Nanobody mutations at a fluoroacetyl-CoA thioesterase interface

The target is a bacterial fluoroacetyl-CoA thioesterase: MSLSDLRPGDSAVGALVVQTEHLASAITAGAPEAFSTPALVALVERTAAEWLKAHLAPGHMTVGTAMVVNHTAPTPRGMEVRAEVTITSIDDRRIEFEWVAHDEREKIGHGTHQRAVVEASRFAARLAEKSR

The starting nanobody, numbered sequentially rather than by an antibody scheme: EVQLVESGGGLVQPGGSLRLSCAASGFTLSDYGGSWVRQAPGKGLEWIGRIFVTGAANYNPSLKSLVTISRDNSKNTLYLQMNSLRAEDTATYYCARQARFNSRPFDIWGQGTTVTVSS

In silico complex, binder last:
Amino acid sequence: MSLSDLRPGDSAVGALVVQTEHLASAITAGAPEAFSTPALVALVERTAAEWLKAHLAPGHMTVGTAMVVNHTAPTPRGMEVRAEVTITSIDDRRIEFEWVAHDEREKIGHGTHQRAVVEASRFAARLAEKSR
Amino acid sequence: EVQLVESGGGLVQPGGSLRLSCAASGFTLSDYGGSWVRQAPGKGLEWIGRIFVTGAANYNPSLKSLVTISRDNSKNTLYLQMNSLRAEDTATYYCARQARFNSRPFDIWGQGTTVTVSS
Repeated sequence: MSLSDLRPGDSAVGALVVQTEHLASAITAGAPEAFSTPALVALVERTAAEWLKAHLAPGHMTVGTAMVVNHTAPTPRGMEVRAEVTITSIDDRRIEFEWVAHDEREKIGHGTHQRAVVEASRFAARLAEKSR
Repeated sequence: EVQLVESGGGLVQPGGSLRLSCAASGFTLSDYGGSWVRQAPGKGLEWIGRIFVTGAANYNPSLKSLVTISRDNSKNTLYLQMNSLRAEDTATYYCARQARFNSRPFDIWGQGTTVTVSS
């Protein structure tokens, strides 16, 4: 199913409150107790993926294919982070985004993200073939 | 303190070209998207196009062949190049900053610069 009701310039916002599981210290012993880059990436991807899913026919989904991350300021546990993803291009089944993230005080990151529309059953079959 | 200032308007003959500038101060232009909008005398606002943070641009389809939007980060300035101008392109031209995390599309506007296309 095409994303014909979405256009370049359309955007969506996702948010989380930073919890222990989102900290760099949860990934690597001795790392800072600050919002991790992987958790920022996860927020951005989730925001884009959930938004696109609402615009697809059943049986279709998107998968991430590229992510550029600039994580430019730290955020402590307990603070809210918001990410805004904006479509910059839609080309057949490929969607490109730019994104920005803020905590409660300042911009904390920006970058780009690319997703591809796939049929869920075909993707699952491809994944299962690797497990043989 | 946060400001956009357009310049480069004036009188131009039909078929001519003109480049408008939009100088930003009080913020870093490349951290936002920016748009050009125009208003012909007695008409409503017409969106011309936008430049994304990445530098990609998206245009009103009816104007796409006539305009190019660009940005010079070292001068903190947005540009609108217009070609093959016609009398119907007579308007006040505004630049605007894309709002982030906001229900309104634009949060800062320039004062406008007037382009008159006449022989």

All structures here are computer models, and every effect on binding is predicted from them rather than measured.

1. The binder is changed by F52Y and R100L. Its Phe52, in CDR2, rests against target Pro8, Gly9, Thr86, Thr88 and Glu98, while its Arg100, in CDR3, touches target Val100 near the like-charged Lys107. What follows for predicted binding is severe impairment. The variant finds no reliable placement, so the added hydroxyl and the lost arginine are both possible causes. The start remains the running best.

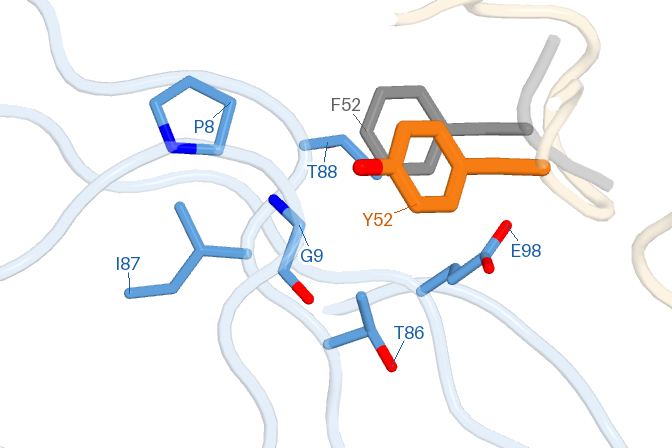
F52Y beside target Pro8, Thr86 and Glu98, with the old side chain gray, the new one orange and target residues blue. The close-ups each come from a single predicted structure, whose polar contacts are dashed; the description keeps to bonds found in a majority of the models.

2. The next mutations are R50T and F52N, both in CDR2. Binder Arg50 only grazes target Gly9 and Thr86, part of the patch under binder Phe52. With these changes, the binder is predicted to grip far worse, and both are dropped. No dependable complex forms in the model, plausibly because a small, polar asparagine cannot replace a phenyl ring.

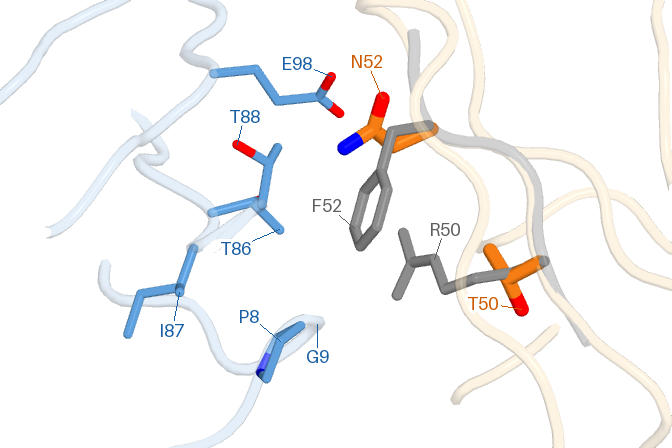
F52N and R50T near target Pro8, Gly9 and Thr86.

3. D31G removes a CDR1 salt bridge to target Lys107, and F52W enlarges the ring lying against target Pro8 and Gly9. If both are applied, binding is expected to go down, so the start stays. The variant's placement is uncertain. The lost charge pair, the bulkier ring or both could be responsible.

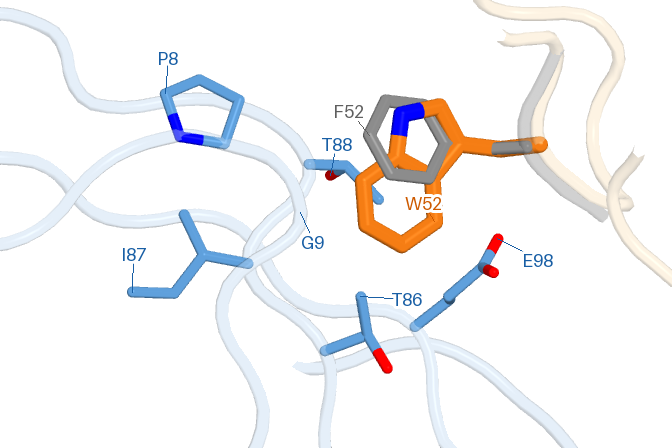
F52W with target Pro8, Gly9, Thr88 and Glu98.

4. R100T and F101N alter adjacent CDR3 residues. Binder Arg100 touches target Val100, and binder Phe101 lies across target Val13, Arg82, Ala83, Glu84, Val100 and His102, with a backbone hydrogen bond to Glu84. This form is predicted to grip far less tightly and is set aside. It has no settled orientation, perhaps because short polar side chains leave that broad surface uncovered.

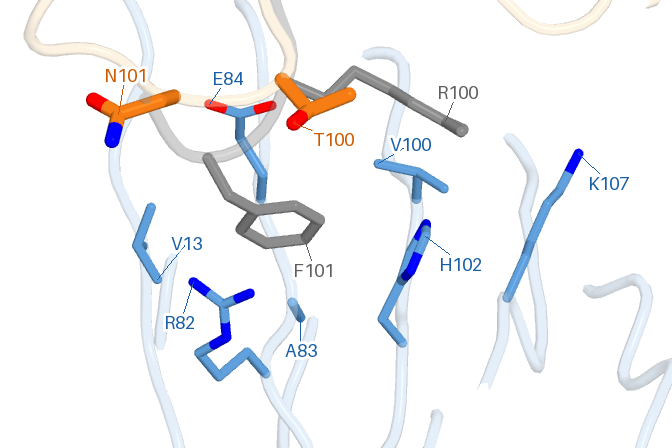
F101N and R100T facing target Val13, Glu84, Val100 and His102.

5. V53M lengthens a CDR2 residue that leans on target Glu98 and hydrogen-bonds to it through the backbone. In the model, this variant engages the target more strongly than the running best does, and takes its place. Methionine keeps the same contacts, so they do not explain the gain, although a flexible, unbranched chain may fit more easily.

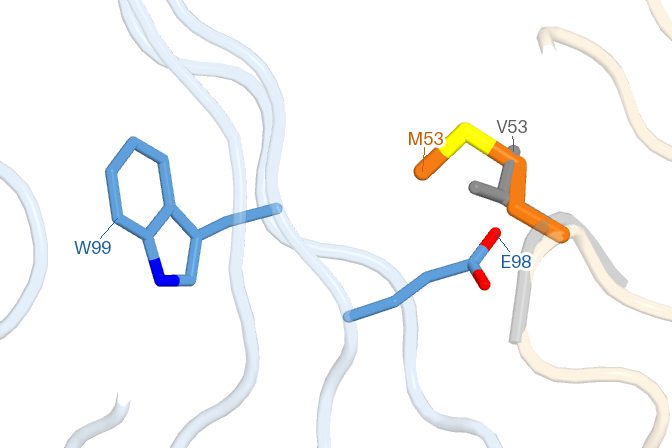
V53M next to target Glu98 and Trp99.

6. A56K and R100L come next. Binder Ala56, in CDR2, has no lasting contact. In the running best, binder Arg100 now forms salt bridges with target Glu84 and Glu98, hydrogen-bonds to Thr86 and touches Val100. We'd expect this variant's binding to be far weaker, and it is not kept. The model cannot place it reliably, probably because leucine can replace none of arginine's polar interactions.

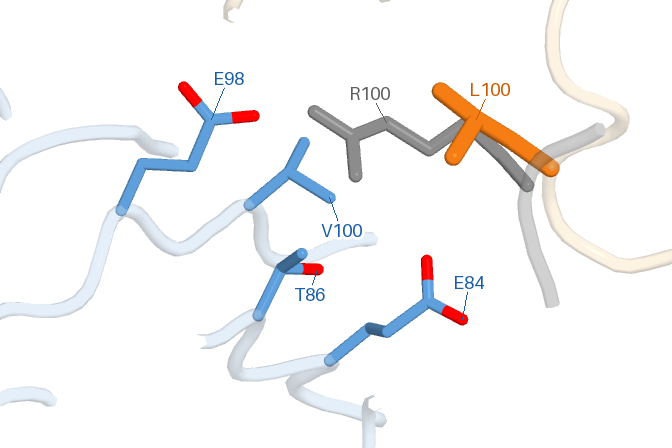
R100L with target Glu84, Thr86, Glu98 and Val100.

7. The binder is changed by G33K in CDR1 and P105A in CDR3, where neither old residue steadily touches the target. The predicted result is enhanced binding, and both mutations join the running best. Binder Lys33 forms a salt bridge with target Glu84 and lies against Thr86, hydrogen-bonding to it. Binder Ala105 makes no steady contact, and binder Phe101 loses touch with target Val100. Pairing lysine with an acid is a plausible explanation, but the two mutations are not tested separately.

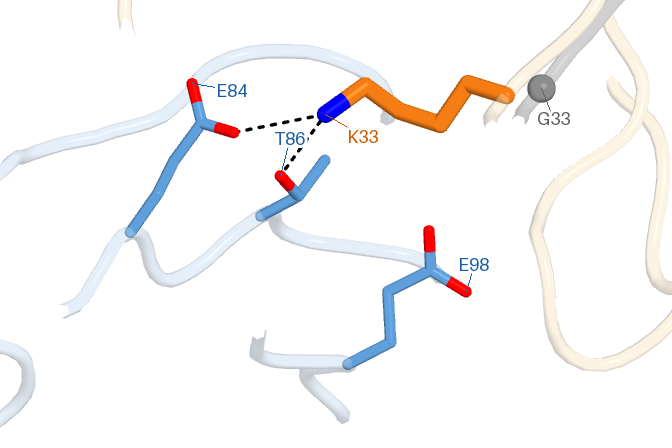
G33K beside target Glu84, Thr86 and Glu98.

8. A56K and R100L are applied to this running best. Binder Ala56 still lacks a partner, while binder Arg100 now touches target Val100, hydrogen-bonds to His102 and sits near the positive Lys107. With the pair, the binder is predicted to grip better, and both are carried forward. Binder Lys56 forms a salt bridge with target Glu96, binder Leu100 rests on target His102, and binder Met53 reaches target Val100. Why the contrast with trial 6? Binder Lys33 has probably taken over arginine's role at target Glu84 and Thr86, so replacing the arginine now costs little and may relieve repulsion.

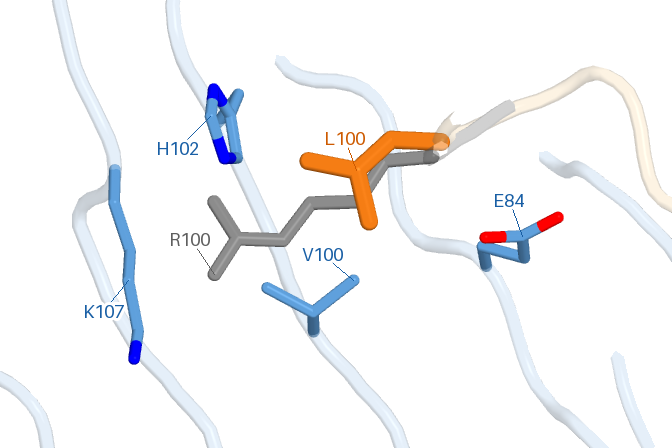
R100L with target Val100, His102 and Lys107.

9. S103I replaces a CDR3 serine that only brushes target Gly9, Ser11 and Glu84. If it is applied, predicted binding goes down, so serine stays. Isoleucine does settle against target Ser11, but a branched hydrocarbon may suit these polar surroundings poorly. Added contact need not be favorable contact.

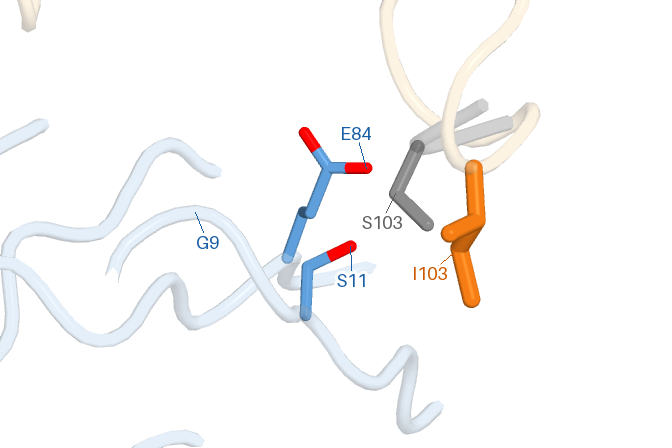
S103I near target Gly9, Ser11 and Glu84.

10. F101W enlarges the CDR3 ring covering target Val13, Arg82, Ala83, Glu84 and His102. This form is predicted to grip less tightly and is dropped. Tryptophan touches the same residues and keeps the backbone hydrogen bond to target Glu84, so the contacts leave the loss unexplained. The smaller ring may simply fit better.

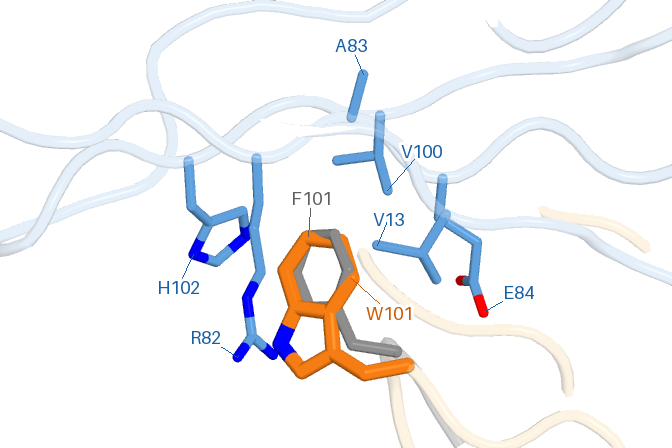
F101W against target Val13, Arg82, Glu84 and His102.

11. F52L and M53Y change neighbors in CDR2. Binder Phe52 covers the patch around target Gly9 and Thr86, and binder Met53 contacts target Glu98 and Val100. The modelled variant engages the target far less strongly than the running best does, and is discarded. Its position is unresolved. Leucine may lack the necessary flat face, or tyrosine may crowd the adjoining site.

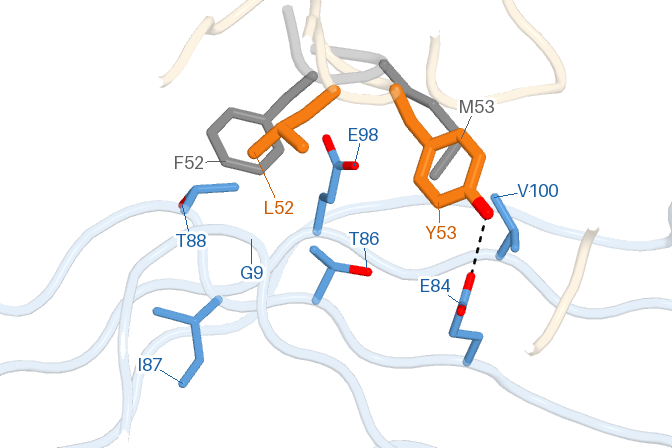
F52L and M53Y with target Gly9, Thr86, Glu98 and Val100.

12. F52P removes the same CDR2 ring, while S103N enlarges the binder serine that skims target Ser11. We'd expect binding far weaker than the running best's, and neither mutation is kept. No clear binding arrangement emerges. Proline offers little of the ring's surface and restricts the backbone, so it may distort the loop, though the asparagine could also contribute.

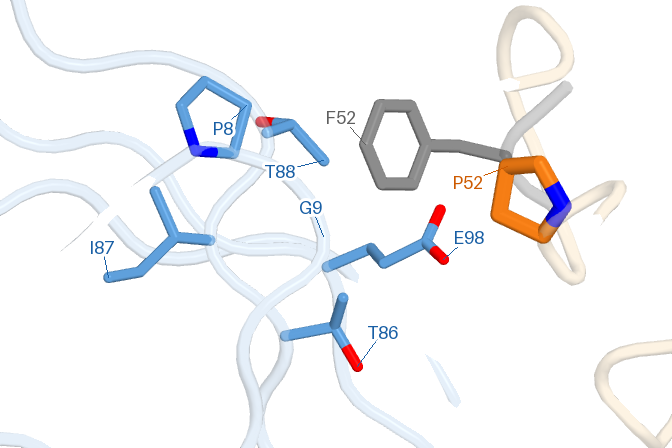
F52P beside target Pro8, Gly9, Thr86 and Thr88.

13. The binder is changed by F52T and S103R, again replacing the ring over target Thr86 and the serine near target Ser11. Predicted binding is greatly impaired, and the running best stands. Without a trustworthy placement, we can only suggest that threonine is too small for its site or arginine too large for its own.

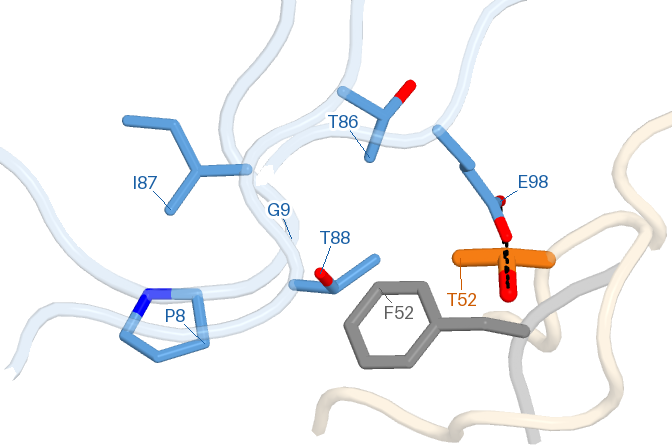
F52T beside target Pro8, Thr86, Thr88 and Glu98.

14. T54S trims a CDR2 residue whose backbone hydrogen-bonds to target Glu98, and F101K replaces the ring beside target Val13 and Arg82. With these mutations, the binder is predicted to grip far worse, and both are dropped. The model gives no stable placement. Serine could in principle keep a backbone bond, so suspicion falls on exchanging the ring for a positive charge near target Arg82, though that change is not isolated.

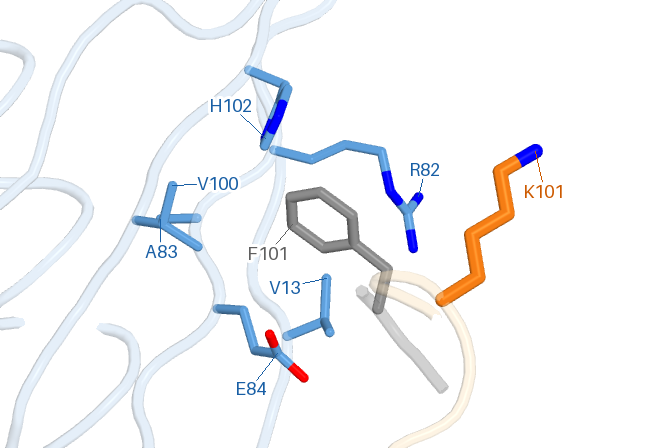
F101K facing target Val13, Arg82, Glu84 and His102.

15. K33L removes the amine that bonds to target Glu84 and Thr86, and F101M replaces the ring that also contacts Glu84. This form is predicted to grip far less tightly and is not retained. Its contacts cannot be assigned, but losing a salt bridge and a rigid aromatic surface together could account for the result.

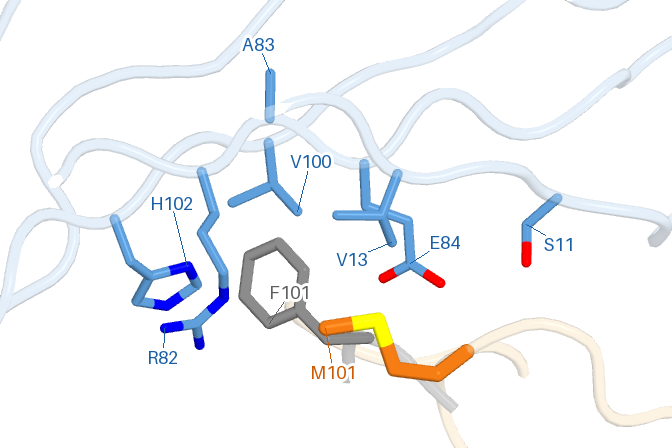
F101M with target Val13, Arg82, Glu84 and His102.

The best design overall comes from trial 8. It carries G33K, V53M, A56K, R100L and P105A, and is predicted to bind far better than the start.

Its sequence: EVQLVESGGGLVQPGGSLRLSCAASGFTLSDYKGSWVRQAPGKGLEWIGRIFMTGKANYNPSLKSLVTISRDNSKNTLYLQMNSLRAEDTATYYCARQALFNSRAFDIWGQGTTVTVSS

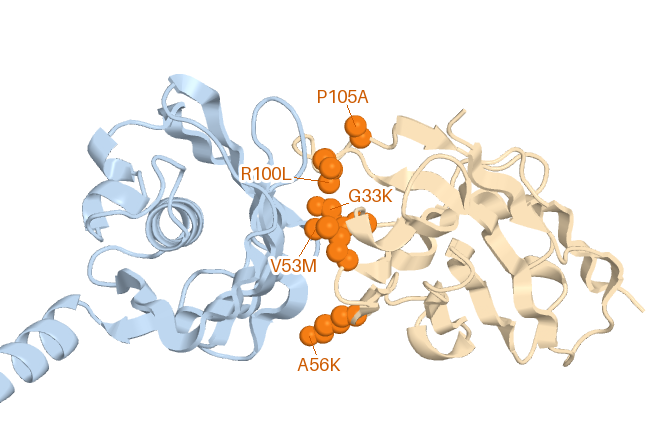
The whole final complex, with the target pale blue, the binder pale orange and side chains that differ from the start as orange spheres.

On this face of the target, made mostly of strands, the predictions favor phenylalanine at binder positions 52 and 101. The first covers the patch around target Pro8, Gly9 and Thr86, and the second lies across target Val13, Arg82 to Glu84, and His102. Every variant replacing either ring fares worse, although only F101W tests such a replacement alone.

Around the rings, the predictions favor complementary charges: binder Lys33 with target Glu84, binder Lys56 with target Glu96, and binder Asp31 with target Lys107. The binder backbone at 53 and 54 holds target Glu98, with methionine preferred to valine at 53. Leucine at binder position 100, together with Lys56, is favored only in the background containing Lys33 and Ala105.

The models argue against resizing or removing either ring, against isoleucine at binder position 103, and against leaving target Glu84 without a positively charged partner.